Side-chain edits to a minibinder against Cas3

The binder covers a mostly helical surface of the CRISPR-associated endonuclease Cas3 from Sulfolobaceae. The middle of this surface is hydrophobic, and a cluster of basic side chains lines one edge. The binder, 83 residues long, lays its first two helices across it. All structures and binding effects here, however plausible, are computed rather than measured.

The target sequence, possibly a single domain of the protein: MKKPCAFTNQPLLDHSKGSLNSVKKILSDSYVLTAKRRLEKFGIKVKKEDFEISILLHDIGKAGEFYQTQFDDECNSSHTPSFLYHEIGSAIFFYKNIEDKKLKLLIALAELNHLNAIRGVSQLNPNSFPKKFDLGMIRLKRFGKIVLEEIGMENLTVEDYTFDDYHEMMSDLVKENGAYLKLYSLFLAPIIVGDNLDSSLARGLNERRRFIHVLEKEVNALDSPSV

The starting binder: SDDDEDIDAFLKFIERALDAHGGSLSDDAANAIAQLLSKQAKKVAASGNEELRRRLERLIRRAAEMGMSPEDADRIRRILNRR

Folding the sequences together gives this model.
Amino acid sequence: MKKPCAFTNQPLLDHSKGSLNSVKKILSDSYVLTAKRRLEKFGIKVKKEDFEISILLHDIGKAGEFYQTQFDDECNSSHTPSFLYHEIGSAIFFYKNIEDKKLKLLIALAELNHLNAIRGVSQLNPNSFPKKFDLGMIRLKRFGKIVLEEIGMENLTVEDYTFDDYHEMMSDLVKENGAYLKLYSLFLAPIIVGDNLDSSLARGLNERRRFIHVLEKEVNALDSPSV
Amino acid sequence: SDDDEDIDAFLKFIERALDAHGGSLSDDAANAIAQLLSKQAKKVAASGNEELRRRLERLIRRAAEMGMSPEDADRIRRILNRR
Repeated sequence: MKKPCAFTNQPLLDHSKGSLNSVKKILSDSYVLTAKRRLEKFGIKVKKEDFEISILLHDIGKAGEFYQTQFDDECNSSHTPSFLYHEIGSAIFFYKNIEDKKLKLLIALAELNHLNAIRGVSQLNPNSFPKKFDLGMIRLKRFGKIVLEEIGMENLTVEDYTFDDYHEMMSDLVKENGAYLKLYSLFLAPIIVGDNLDSSLARGLNERRRFIHVLEKEVNALDSPSV
Repeated sequence: SDDDEDIDAFLKFIERALDAHGGSLSDDAANAIAQLLSKQAKKVAASGNEELRRRLERLIRRAAEMGMSPEDADRIRRILNRR
């Protein structure tokens, strides 16, 4: 069974867990308490787990069937993989799995912005997919289910999403103008940091392993430094 | 104020994030940090809180020393000083 990939030589499950693990000790203190107090003023109840799951599964959109054709069974790719628009699938996933009306919009908005905070909701059209979008980018069921099962998140579901799912989410985000939405940055910052910490570590480890492999092939005795 | 409290929490988080990156930022991490600092610069400029301004300026300097581009640092400073 082919397991989904987050990048060359990095399984999606490993990136998911790595992102959360990398930021978890940064997130555990006054930041979360401040966020809870701020959101409670708008009637929004949050737990630390809401922040943690938003980081853990921020890249679930990479499970889209369209993206996974770039990889073999071991996450090898012949070219730098592309995940253009994967934040849309991630946002729809959280929009569909969170029951609270305000919290789902906060987290979905954070997920939509986790790559480039420049693309605001007003730049996306709820009545059409963005240019060069492919429905396979949001068909998450096959590969997303593998991630959820491995993590043990039985209360979360993932589907092959459709235009109607995108339209529903985007229409709600465009129509909503509550002052609380500015607080999406409270979810966004831990996502961005966790993603970058994990990706930097993973890339460094892969480059070091590749370098060591070349040296071992060309010389008889290579000291194998810790990685 | 509530706005100052929010800014304080974010600046503490950014500082911890820089600590977690060690001595250098990858290009992607530098861009992410620059975006986070830019958002806070707008809020800090509006706040009038001089302590928060000084803390943000220290974070900009630190991020630049760790690899954030001089262009991004200058852009953030312009936002911070714009009224």

Each design is made from the best one so far, called the reference, and compared with it. The starting binder is the first reference.

L36R replaces a helix 2 leucine that rests on the target's Ala189. Against the target, the edit makes for a worse predicted binder, and it is dropped. The design cannot be placed reliably on Cas3. A likely reason is the cost of burying a charge against a nonpolar surface.

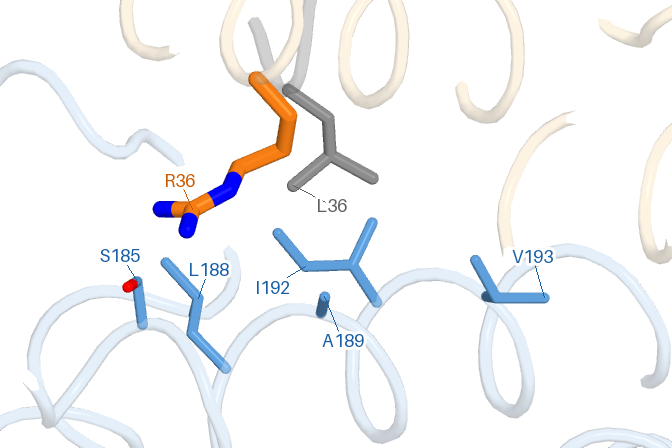
L36R, with the old side chain gray, the new one orange, and target residues including Ala189 and Ile192 blue. Throughout, dashed lines are the polar contacts of just the one model drawn; the text counts only contacts that most of the models share.

F10Y adds a hydroxyl to a helix 1 ring that touches the target's Tyr31, Ser185, Leu186 and Ala189. Predicted affinity roughly equals that of the reference, so Phe10 stays. The tyrosine keeps Ser185 and Ala189 but loses the others; the ring seems to fit, with no benefit from the hydroxyl.

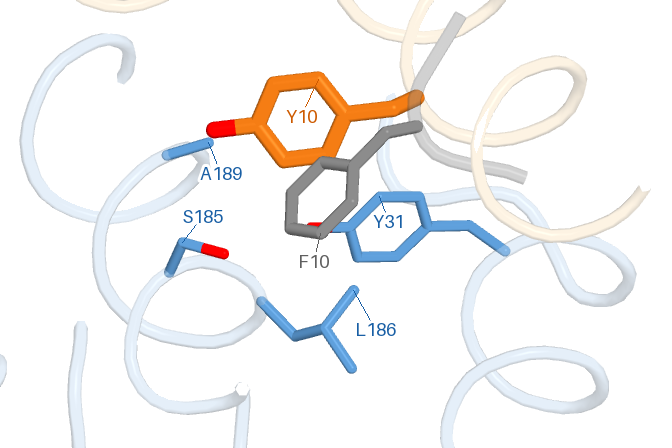
F10Y beside target residues Tyr31, Ser185, Leu186 and Ala189.

K39R changes a helix 2 lysine that hydrogen-bonds to the target's Tyr184. Introduce it and there is no real shift in computed binding, so the reference stands. The binder moves, but arginine makes the same hydrogen bond, apparently one long cationic donor standing in for another.

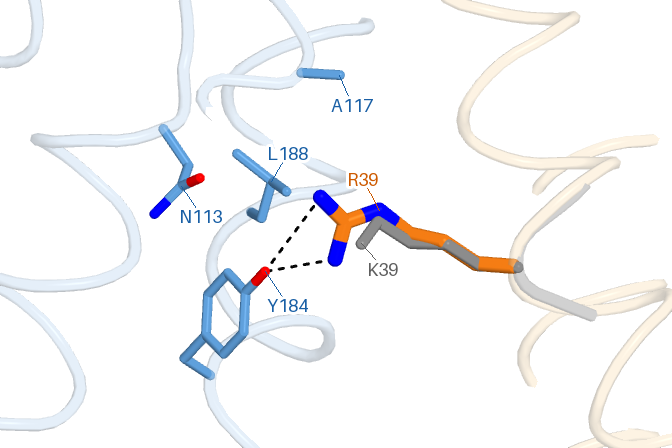
K39R near target residues Tyr184 and Leu188.

K39I swaps the same lysine, Tyr184's partner, for a branched hydrocarbon. With it in place, predicted binding rises, and this design becomes the reference. In a shifted pose, Ile39 meets Ile118 in a target loop, and the binder's Glu5 gains contact with the target's Thr34. Nonpolar packing is probably worth more here than a hydrogen bond that competes with water.

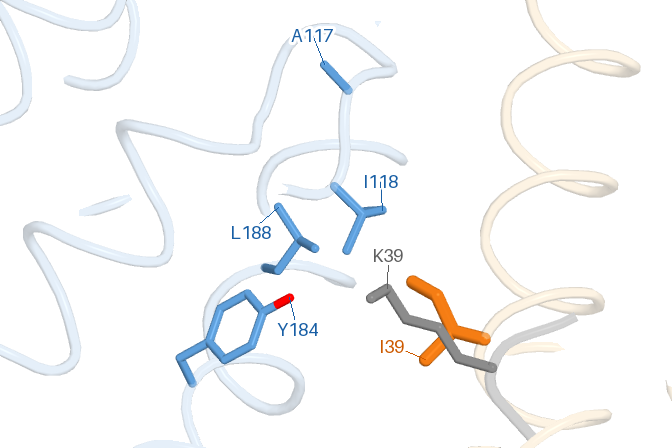
K39I among target residues Ala117, Ile118, Tyr184 and Leu188.

D2E and D3E lengthen two acids at the start of helix 1. Both form salt bridges with the target's Arg38, and Asp2 also pairs with its Lys41. What follows for modelled binding is no net effect, and neither edit is kept. As the binder resettles, Glu2 and Asp6 pair with the target's Arg37, while Glu3 only grazes Arg38. The salt bridges appear to be traded about evenly.

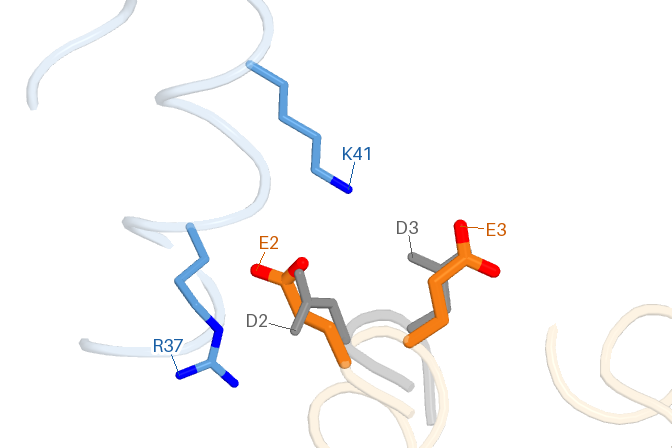
D2E and D3E with target residues Arg37 and Lys41.

R16F replaces a helix 1 arginine that lies against the target's Ile26 and hydrogen-bonds to its Ser28. The edit makes for a weaker binder in prediction and is set aside. No dependable pose emerges, but a rigid ring may fit poorly where a flexible chain can bend away.

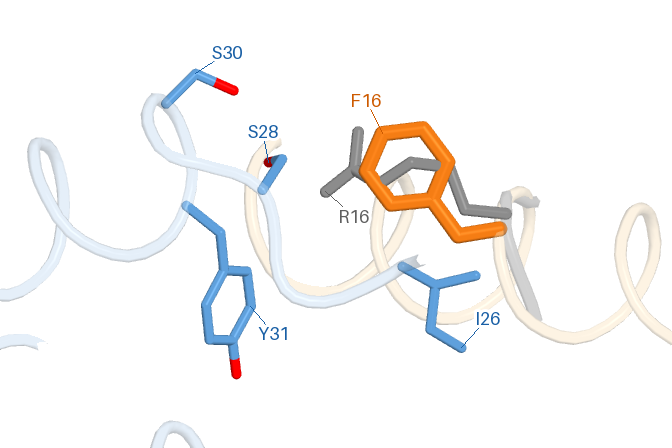
R16F near target residues Ile26, Ser28 and Tyr31.

D6K and H21N alter opposite ends of helix 1, where Asp6 forms a salt bridge with the target's Arg38 and His21 rests on its Leu197. Expected affinity trails the reference by a wide margin, and the pair is dropped. The new contacts are uncertain. Lysine may be repelled by Arg38 and asparagine may cover Leu197 less well, but the effects cannot be separated.

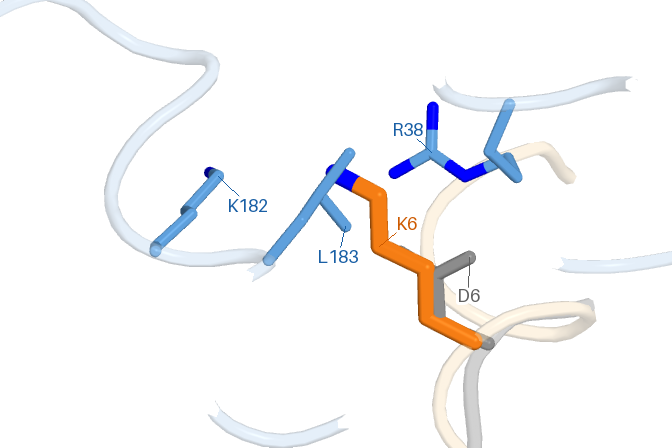
D6K with target residues Arg38, Lys182 and Leu183.

A9N, A17Y and I39V change residues that touch the target's Thr34, Val193 and Ile118, respectively. Introduce all three and the result is a steep decline in predicted binding, so none is kept. There is no trustworthy pose to inspect. Larger side chains might crowd the two alanine sites, or valine might reach less far than isoleucine.

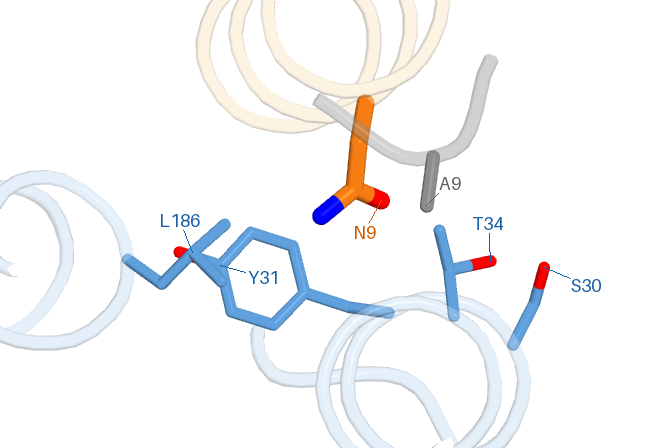
A9N near target residues Tyr31, Thr34 and Leu186.

F13L comes with Q35Y. Phe13, midway along helix 1, sits among the target's Val23, Ile26, Tyr31, Ala189, Pro190 and Val193, while Gln35 on helix 2 only brushes the surface. With both edits in place, computed binding stays about level, and the reference holds. Leu13 loses Val23 and Val193, whereas Tyr35 and Leu36 settle on the target's Ile192. A gain on one helix may offset a loss on the other.

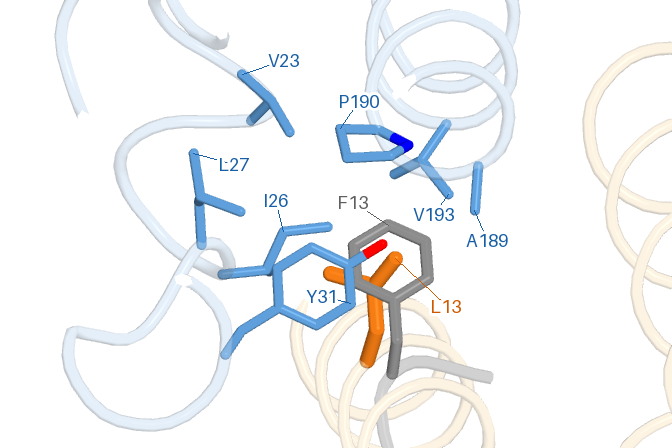
F13L among target residues including Val23, Ile26, Tyr31 and Val193.

R16T, Q35L and K43N replace the arginine beside the target's Ile26 and Ser28, the loosely engaged glutamine, and a helix 2 lysine that hydrogen-bonds to the target's Ser185. What follows is a predicted impairment of binding, and the set is discarded. Without a reliable placement, contacts cannot say which edit is responsible.

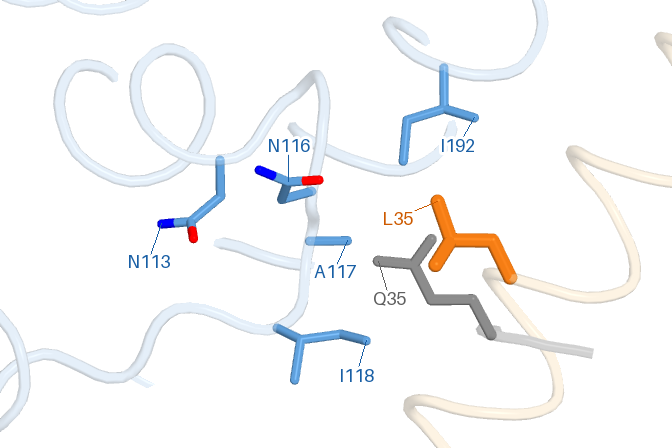
Q35L near target residues Asn116, Ile118 and Ile192.

D2Y and Q35A remove the acid paired with the target's Arg38 and Lys41 and shorten the glutamine that skims its Ile192. Together they make for a far worse modelled binder and are not retained. The binding geometry is unresolved. Lost charge pairing or the bulk of tyrosine could contribute, though neither edit is tested alone.

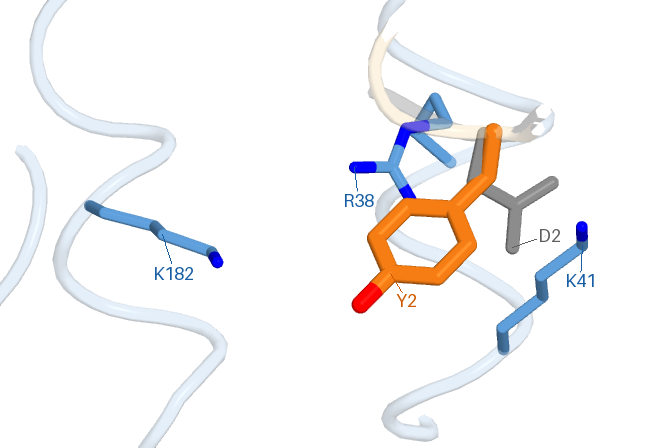
D2Y with target residues Arg38, Lys41 and Lys182.

F13M and R16S replace the ring in the target's hydrophobic middle and the arginine at its Ile26 and Ser28. Predicted affinity falls far short of the reference, which stays. No convincing pose is found. Flexible methionine may fill the hollow less well than a ring, and serine may weaken the helix.

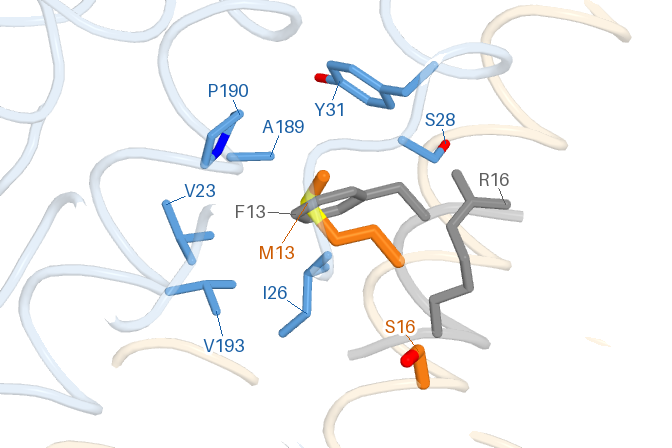
F13M and R16S near target residues Ile26, Ser28, Tyr31 and Pro190.

D6G and F13Q take away the acid paired with the target's Arg38 and, again, the central ring. Introduce them and computed binding declines sharply, so both are dropped. The complex is too uncertain to give contacts. A polar amide plausibly suits the greasy hollow badly, and glycine tends to loosen helices.

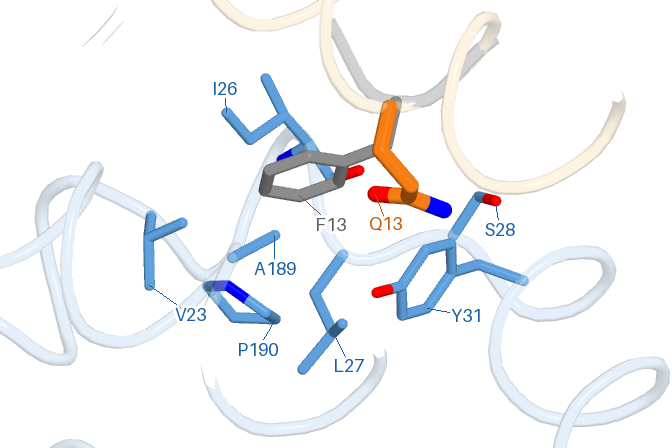
F13Q among target residues including Val23, Ile26, Tyr31 and Ala189.

D6F, D28L and A32E span both helices. Asp6 pairs with the target's Arg38, Asp28 hardly reaches its Asn196 and Arg203, and Ala32 lies on Asn196. With these edits in place, predicted binding stays roughly level, and the reference is unchanged. The binder shifts, laying Phe6 against the target's Thr34, Arg38 and Leu186, while Leu28 remains peripheral. Glu32 touches the target's Ile192 and hydrogen-bonds to Asn196 but nears its Asp195, so repulsion may cancel some gains.

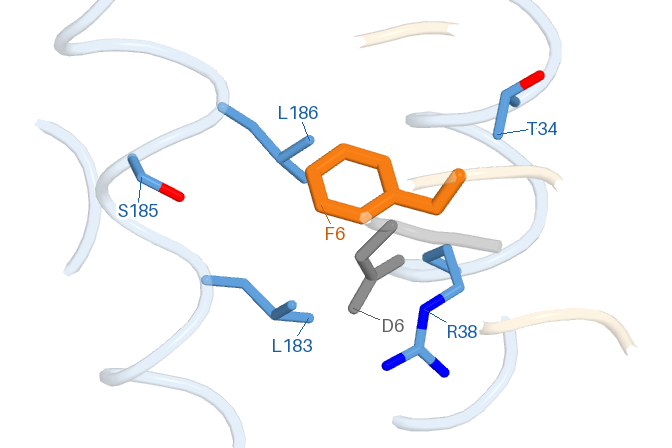
D6F beside target residues Thr34, Arg38 and Leu186.

R16A cuts the arginine that contacts the target's Ile26 and Ser28 down to a methyl group. Essentially no net effect on modelled binding follows, and Arg16 stays. In an adjusted pose, alanine still touches Ile26, and the binder's Asp6 gains a salt bridge to the target's Arg37. The Ser28 hydrogen bond looks dispensable, so its loss alone is unlikely to explain R16F.

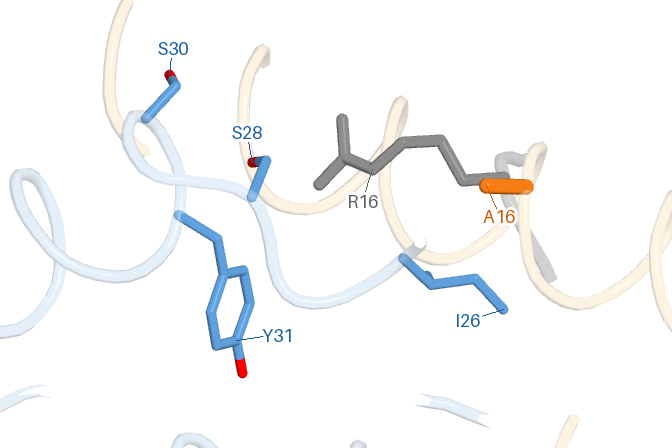
R16A near target residues Ile26, Ser28 and Tyr31.

D6A and K43R change the acid bridged to the target's Arg38 and the lysine bonded to its Ser185. Against the target, they make for a far better predicted binder, which becomes the reference. Ala6 still touches Arg38, and the binder repositions: Phe10, His21 and Leu36 gain contact with the target's Tyr31, Asn196 and Ile192, respectively. Yet Asp2 loses its salt bridge to Lys41, Asp3 loses its own to Arg38, and Arg43 sits near the like-charged Arg38. Better central packing may outweigh these costs, but the contacts do not fully explain so large a gain, and neither edit can be credited alone.

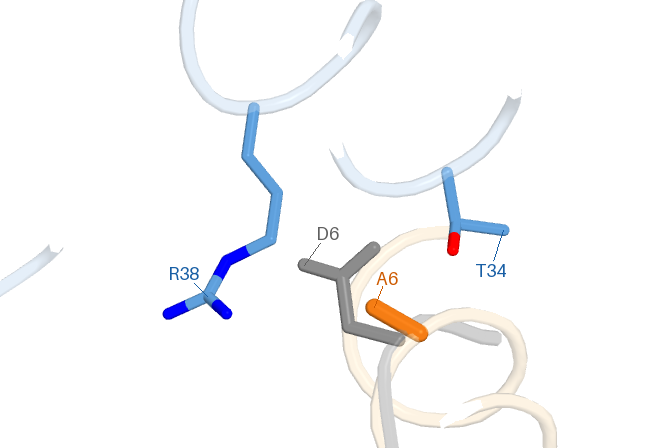
D6A with target residues Thr34 and Arg38.

E5V replaces a helix 1 glutamate that leans on the target's Thr34 and forms a salt bridge with its Arg37. Computed affinity trails that of the reference, so Glu5 stays. Valine scarcely reaches Thr34 and cannot pair with Arg37, which probably accounts for the loss.

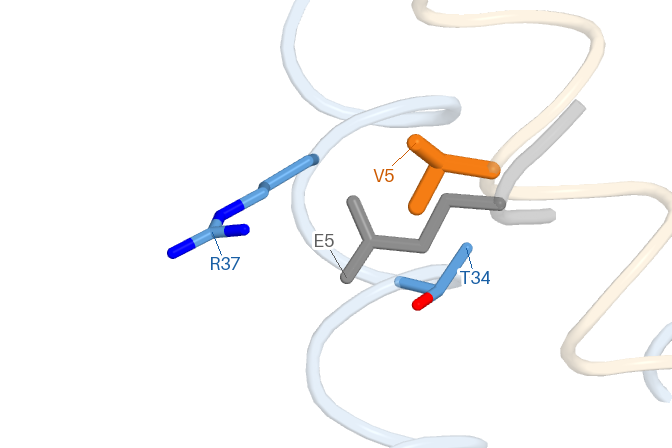
E5V beside target residues Thr34 and Arg37.

H21W, D28S and Q35L come together. His21 lies on the target's Asn196 and Leu197, Asp28 on its Arg208, and Gln35 has only glancing contacts. Introduce the three and predicted binding improves, making this design the reference. Trp21 keeps the histidine's partners and adds the target's Val193. Ser28 hydrogen-bonds to Asn196 and touches the target's Arg203, and Leu35 meets its Phe211 and Leu215. The binder's Ile39 also reaches the target's Leu222. Broader hydrophobic coverage is a likely reason, though each edit's share is unknown, and Q35L has also appeared in a design predicted to be weaker.

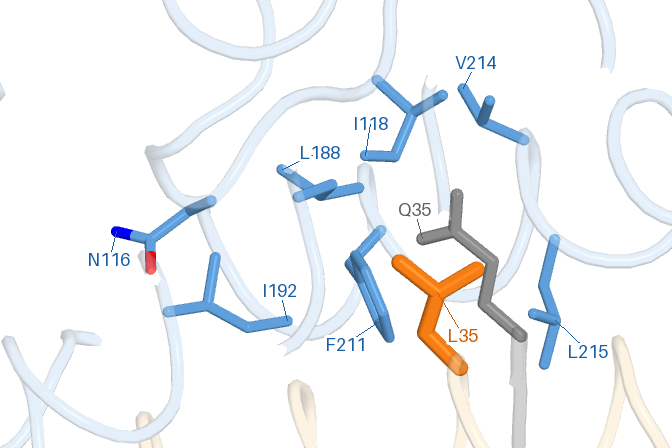
Q35L near target residues Ile192, Phe211 and Leu215.

This design is the best overall, and is predicted to bind far better than the start. It carries D6A, H21W, D28S, Q35L, K39I and K43R.

Its sequence: SDDDEAIDAFLKFIERALDAWGGSLSDSAANAIALLLSIQAKRVAASGNEELRRRLERLIRRAAEMGMSPEDADRIRRILNRR

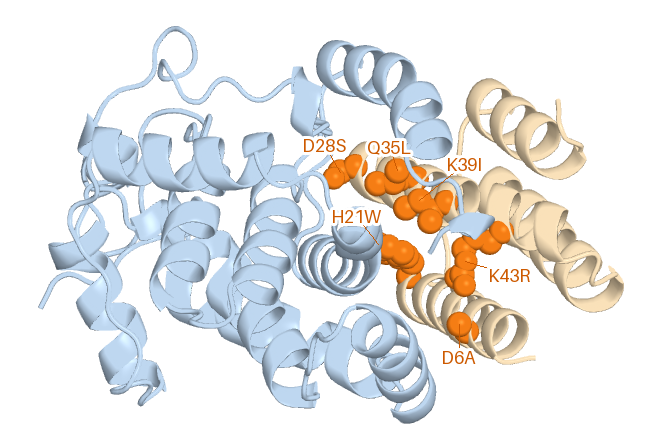
The whole final complex, with the target pale blue, the binder pale orange, and side chains that differ from the start as orange spheres.

The predictions favor a continuous nonpolar face over the target's hydrophobic middle. On helix 1, Phe10 and Phe13 cover the region around the target's Tyr31 and Ala189, flanked by small alanines at 9, 17 and 20, with Trp21 over its Val193 and Leu197. On helix 2, Leu35, Leu36 and Ile39 extend that face. Single edits support leucine over arginine at 36 and isoleucine over lysine at 39, while the choices at 13, 21 and 35 rest on combined edits.

At the rim, the predictions favor an acid at binder position 5, facing the target's Arg37, along with Ala6 and Arg43 as a pair. The best model also has a small hydrogen-bonding residue at 28, and salt bridges from the binder's Asp27 and Arg75 to the target's Arg208 and Glu216, which no edit tests. Position 16 tolerates arginine or alanine.

The predictions argue against arginine at 36, phenylalanine at 16 and valine at 5. Less certainly, because these come in combinations, they disfavor methionine or glutamine at 13, lysine or glycine at 6, tyrosine at 2, and larger side chains at 9 and 17.